# Changing a nanobody against a bacterial DNA repair protein

The starting design was a 113-residue nanobody modelled against a DNA repair protein from Pseudomonadota. All structures and binding effects described here came from computer prediction, with none measured at the bench.

Target sequence: MNNVIEINGEKAVIAFDPEIQMLRGEFVGLNGGADFYAESVHALIEEGSKSLTVYLEMCREKGIEPRRKFSGRFNVRLDPDDHAAAVIAAAAAGKSLNEWIVRAIREAAE

Starting nanobody: QVQLVESGGGLVQPGRSLRLSCAASGYTFGIALMAWYRQAPGKQRELVASISGTGYTKYADSVKGRFTISRDNGKNTVYLQMNSLKPEDTAVYYCNVIRRNYWGQGTQVTVSS

Modelled complex:
Amino acid sequence: MNNVIEINGEKAVIAFDPEIQMLRGEFVGLNGGADFYAESVHALIEEGSKSLTVYLEMCREKGIEPRRKFSGRFNVRLDPDDHAAAVIAAAAAGKSLNEWIVRAIREAAE
Amino acid sequence: QVQLVESGGGLVQPGRSLRLSCAASGYTFGIALMAWYRQAPGKQRELVASISGTGYTKYADSVKGRFTISRDNGKNTVYLQMNSLKPEDTAVYYCNVIRRNYWGQGTQVTVSS
Repeated sequence: MNNVIEINGEKAVIAFDPEIQMLRGEFVGLNGGADFYAESVHALIEEGSKSLTVYLEMCREKGIEPRRKFSGRFNVRLDPDDHAAAVIAAAAAGKSLNEWIVRAIREAAE
Repeated sequence: QVQLVESGGGLVQPGRSLRLSCAASGYTFGIALMAWYRQAPGKQRELVASISGTGYTKYADSVKGRFTISRDNGKNTVYLQMNSLKPEDTAVYYCNVIRRNYWGQGTQVTVSS
């Protein structure tokens, strides 16, 4: 992933926000928002560390679980043509649709 | 019901100072990125200054060195200290929570002889 960084063991997605003309970082995997902002990559990493610290302290004080948990189960809604294409591709690969999707997700997330 | 209330505007002579305040009710600033915008007659609304929950600030070039944004999370309030005011700073000033659609009525600042 080209726009993912790690700050103190937590992954964050970064993007440029043209309205405010700053970089924005959003932690993925937290139960709440700890967004952070800066005008350079170096400053953004520093701001991310500060924001994460504030967020974790708030969670500890309030007894809130800071991290999301993932069950591994979810539903998707697909365009019918994409659904048919996935069924065909799975069959051609000798896989169940679930197995094929798991592999596709793994490869896309690398 | 979130309300943002701007105050502190007025009519002042060039070179003088004003301090704007933005108080929120129904919303806790916390980590939110807060901003001051302004809109002069016949112009589009423009970003003046922003401050993150960690205190990171950014200013429009036209106000750097003259304006200072600050926040007091205990009072749920954001401030804009405006020094060395110029006629070009005449506008209605609004505060806003970035990435949220919460706007107040604004406060008028007029800089004129």

Residues are numbered sequentially along each chain, without an antibody numbering scheme. Target residues are always marked as such, and all others belong to the nanobody.

In CDR1, I31 lay against target G33 and A34, and L33 against target I20 and Y37. In CDR2, T54 hydrogen-bonded to target E47 and touched K50 and S51 on the same helix. Y56 nestled among target M22, A38, E39 and E47, hydrogen-bonding to target E39, while K58 touched target M22 and formed a salt bridge with target E39.

Framework L47 and CDR3 residue I98 both met target I20, and the nanobody's Y37 hydrogen-bonded to target E19. R99, in CDR3, sat against the like-charged target R24. Each mutant was made from the running best, initially this design, and compared with it.

## I31N/K58N

Computed binding fell sharply with I31N/K58N. Asparagine replaced the nonpolar contact with target G33 and A34 by a polar amide, and at position 58 it removed the charge that had paired with target E39. Either loss could have mattered, but the mutant had no reliable pose in which to check.

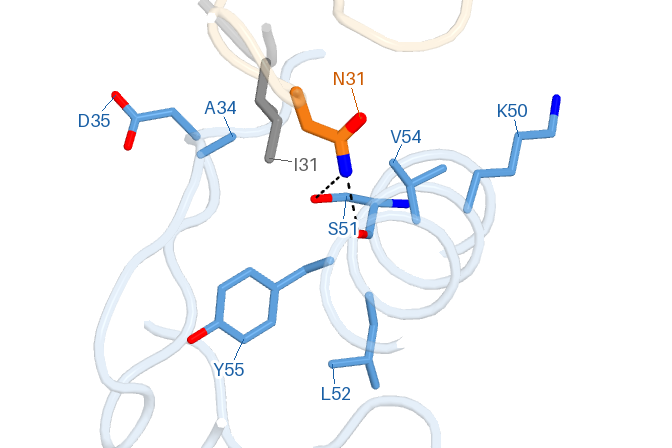
I31N near target A34, D35, V54 and Y55, with the old side chain gray, the new one orange and target residues blue. In every panel, a dashed line is a polar contact in that particular model; the description keeps to bonds found in a majority of the models.

## L33I/T54Y

L33I/T54Y was predicted to be very harmful, and its placement was uncertain. Isoleucine branches closer to the backbone than leucine and may have fitted target I20 and Y37 less well. Tyrosine was probably too long to reproduce the hydrogen bond from T54 to target E47.

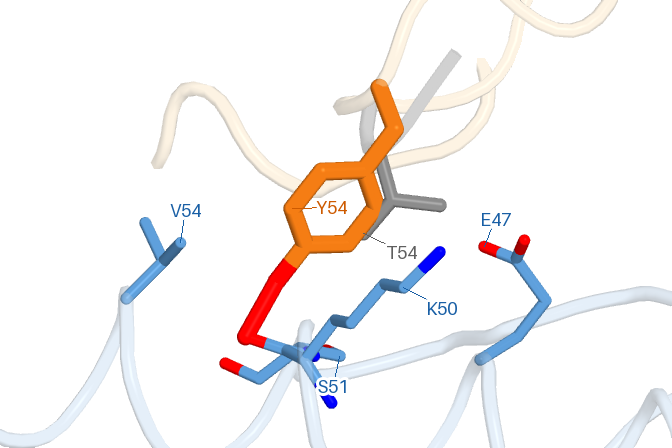
T54Y beside target E47, K50, S51 and V54.

## I31V/L33I

With I31V/L33I, computed binding went down. Both positions stayed hydrophobic, but valine had less reach toward target G33 and A34, and isoleucine offered target I20 and Y37 a different outline. Shape may therefore have mattered, although no dependable pose showed how.

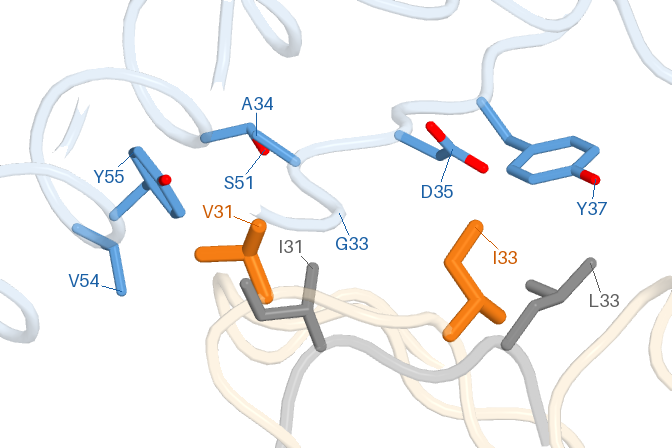
I31V and L33I with target G33, A34, D35 and Y37.

## I31L/K58I

The pair I31L/K58I was predicted to be harmful. Leucine rearranged the carbons facing target G33 and A34, while isoleucine could not keep the salt bridge to target E39. The two effects could not be separated, and the new contacts were unresolved.

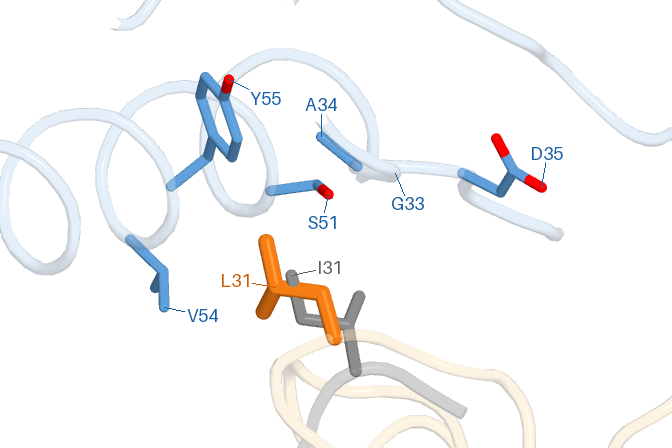
I31L among target G33, A34, V54 and Y55.

## I31F/L33P

I31F/L33P lowered computed binding and left the docking in doubt. Phenylalanine brought a bulky ring to the contact with target G33 and A34. Proline shortened the side chain that had met target I20 and Y37, and its constrained backbone may have distorted CDR1.

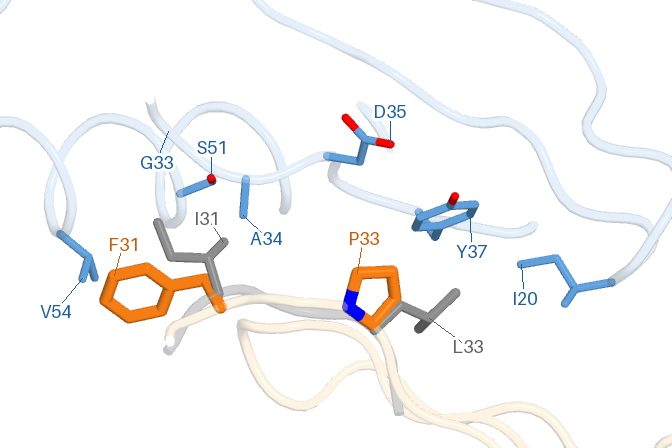
I31F and L33P near target I20, G33, A34 and Y37.

## S50D/Y56S

A large drop in computed binding followed S50D/Y56S. S50, in CDR2, had only grazed target M22, and aspartate added a charge near that nonpolar side chain. Serine at 56 removed the ring that had spanned target M22, A38, E39 and E47. No trustworthy pose emerged, but losing so much packing was a plausible cause.

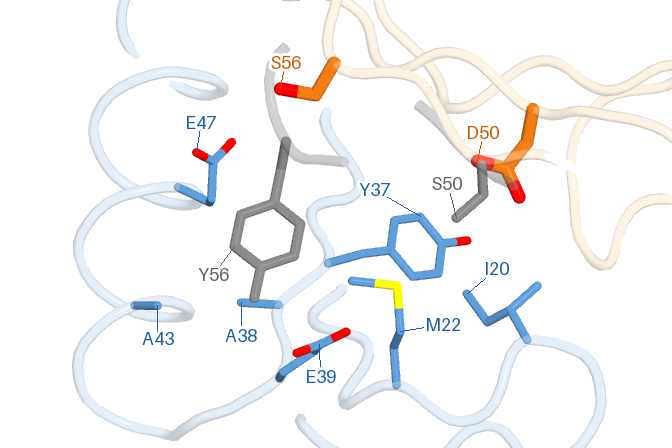
Y56S and S50D with target M22, Y37, A38, E39 and E47.

## T28D/A32L

Computed binding went up with T28D/A32L, which became the running best. Neither CDR1 position touched the target consistently before or after, so direct contacts did not explain the gain. Nearby I31 left target A34 and now rested on target V54, suggesting that the loop had settled differently.

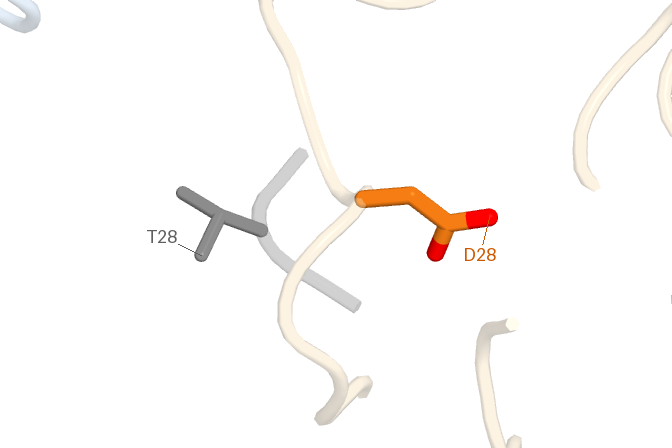
T28D, with the old binder laid onto the new pose and no target residue close enough to draw.

## F29I/I31L/R99G

F29I/I31L/R99G was predicted to be helpful and took over as the running best. Position 29 made no lasting target contact in either form. L31 kept the contact with target V54, added target Y55 and formed a backbone-to-backbone hydrogen bond with target D35. Leucine here had earlier been part of a setback, but alongside K58I and on a different background.

G99 only brushed target R24. This removed the pairing of like charges, at the price of a salt bridge that R99 had by then formed with target E26. Elsewhere, L33 gained target R24, D35 and F36, while Y56 lost its hydrogen bond to the backbone of target E39 and K58 stopped packing against that residue. Closer CDR1 packing and reduced repulsion were both plausible benefits, though no single change could take the credit.

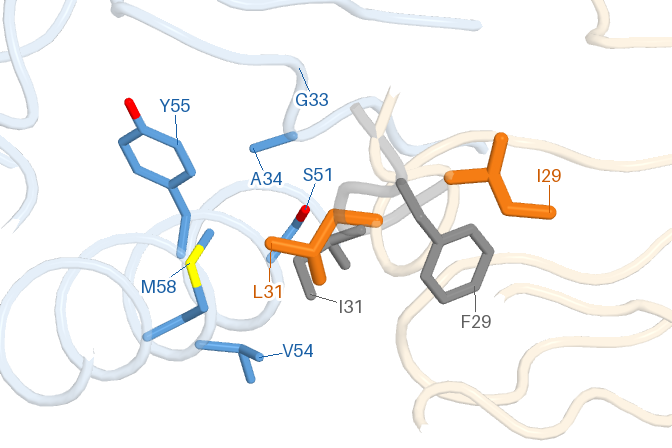
I31L and F29I near target G33, A34, V54, Y55 and M58.

## S50Q/S52A

S50Q/S52A sent computed binding steeply down, with no convincing pose. In the running best, both CDR2 serines lay against target Y37, and S50 hydrogen-bonded to it through both backbone and side chain. Glutamine may have crowded this close fit, while alanine removed the hydroxyl at 52.

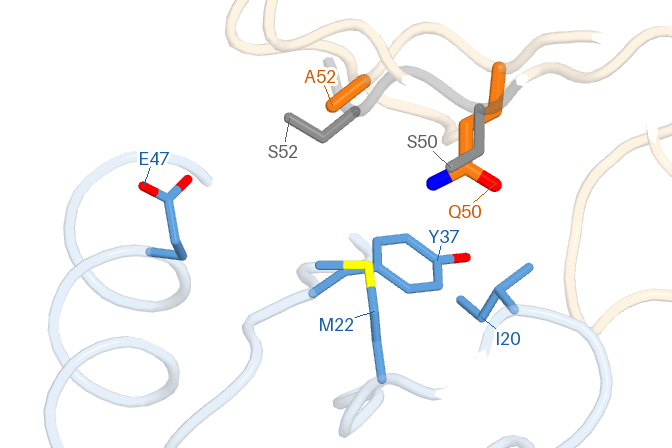
S50Q and S52A beside target I20, M22, Y37 and E47.

## L31V/R100S

L31V/R100S was predicted to be strongly harmful. Valine probably lacked the reach of leucine toward target V54 and Y55, and serine could not replace the salt bridge between CDR3 residue R100 and target D35. Where either new side chain sat remained uncertain.

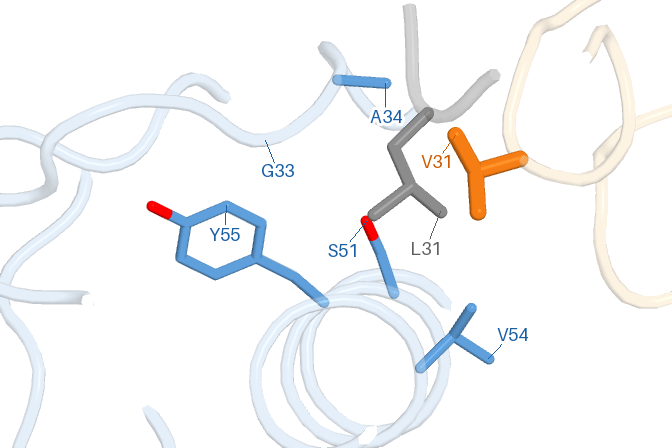
L31V near target G33, A34, V54 and Y55.

## T54N/Y56L/R100D

Computed binding dropped heavily for T54N/Y56L/R100D, which had no settled pose. Asparagine altered the group bonded to target E47, and leucine removed the aromatic ring lying on target M22, Y37, A38 and E47. Aspartate at 100 put a negative charge where arginine had paired with target D35, probably turning attraction into repulsion.

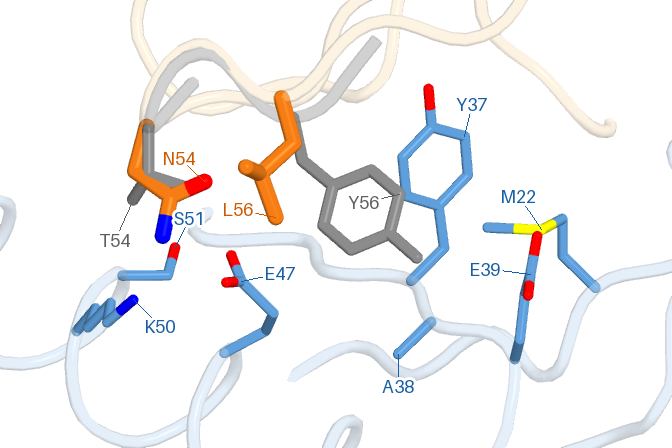
Y56L and T54N near target M22, Y37, E47 and K50, with the mutant laid onto the earlier design's pose.

## L33R/G55S

The prediction for L33R/G55S was a large loss of binding. L33 had packed against target R24, D35, F36 and Y37, so arginine would have brought a positive charge into a snug site bordered by another arginine. G55 had no consistent target contact, but serine may have restricted the CDR2 turn. The model could not place this mutant reliably.

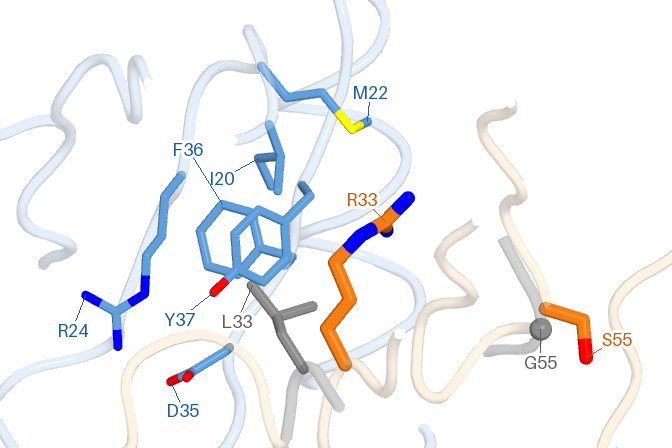
L33R and G55S with target R24, D35, F36 and Y37.

## I51T/N101G

I51T/N101G raised computed binding and became the running best. In CDR2, T51 kept the backbone hydrogen bond that I51 had made to target Y37, an interaction that needs no particular side chain. Position 101, in CDR3, had no regular target contact before or after. The contacts left this gain unexplained.

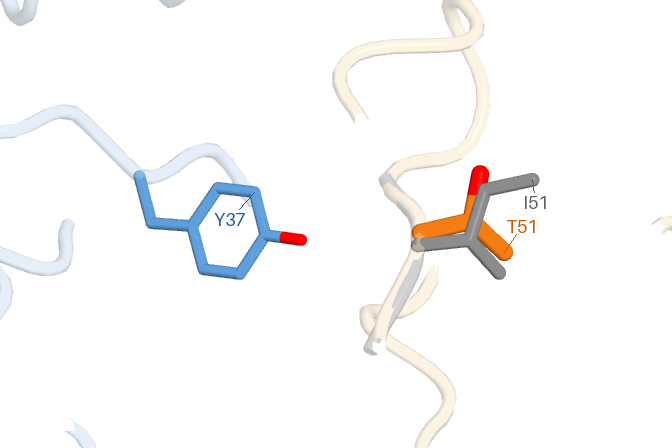
I51T beside target Y37.

## L31I/L33Y

Computed binding went far down with L31I/L33Y, and the pose became unreliable. Returning to isoleucine reshaped the side chain that now lay on target A34, V54 and Y55. Tyrosine may have been too large for the space L33 filled among target R24, D35, F36 and Y37.

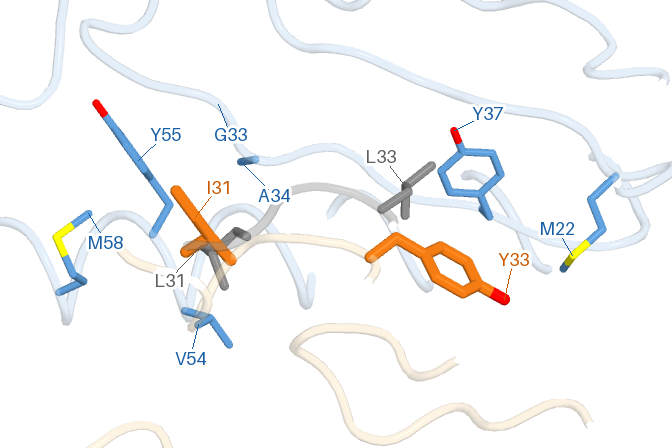
L31I and L33Y near target A34, Y37, V54 and Y55.

## L33Y/Y56F/G99R

L33Y/Y56F/G99R was predicted to do considerable harm. Tyrosine again enlarged position 33, phenylalanine kept the ring at 56 but lost its hydroxyl near target E47, and arginine restored a positive charge by target R24. Without a clear pose or separate tests, the loss could not be pinned on any one of them.

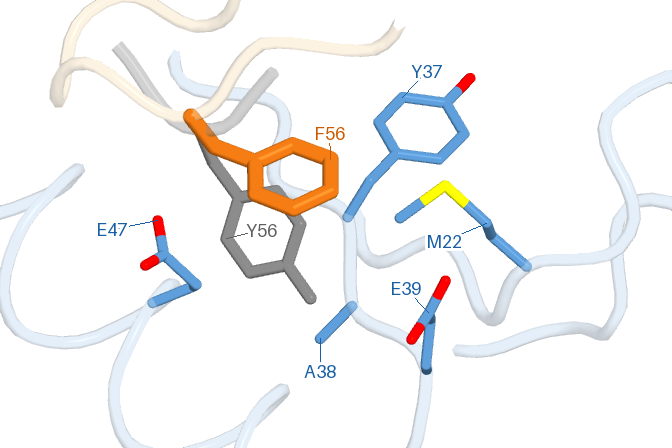
Y56F among target M22, Y37, A38, E39 and E47.

## L31N/L33R/S50V

For L31N/L33R/S50V, computed binding fell a long way and no firm placement was found. Both CDR1 leucines gave way to polar or charged residues, probably spoiling their packing on target V54, Y55, F36 and Y37. Valine at 50 also lacked the hydroxyl that had bonded to target Y37.

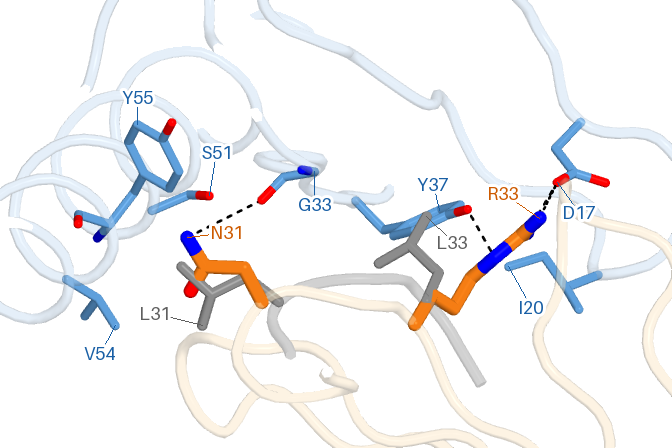
L33R and L31N with target I20, Y37, V54 and Y55.

## What the target wants from a binder

The best design overall carried T28D/A32L, F29I/I31L/R99G and I51T/N101G. Its computed binding was far above that of the start, and its interface was predicted with moderate confidence.

Final nanobody: QVQLVESGGGLVQPGRSLRLSCAASGYDIGLLLMAWYRQAPGKQRELVASTSGTGYTKYADSVKGRFTISRDNGKNTVYLQMNSLKPEDTAVYYCNVIGRGYWGQGTQVTVSS

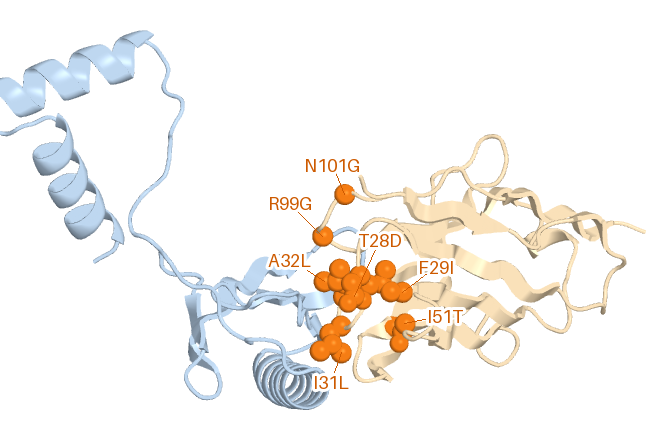
The final complex, with the target pale blue, the binder pale orange and side chains that differ from the start as orange spheres.

The predictions favored a row of leucines in CDR1: L31 on target A34, V54 and Y55, L32 on target G33 and D35, and L33 on target R24, D35, F36 and Y37. In CDR2 they favored small serines at 50 and 52 against target Y37, threonine at 54 bonded to target E47, and tyrosine at 56 across target M22, Y37, A38 and E47.

Around this core, L47 and I98 covered target I20, and K58 touched target M22 and bonded to the backbone of target I20. Arginines met the acidic residues, with R100 pairing with target D35 and framework R45 with target E19.

The predictions argued against replacing L33, even with isoleucine, and against polar, shorter or aromatic residues at 31. They also disfavored enlarging S50, replacing T54, Y56 or K58, removing the charge of R100, and putting arginine beside target R24. Because every mutant combined changes, these preferences are inferences about individual positions.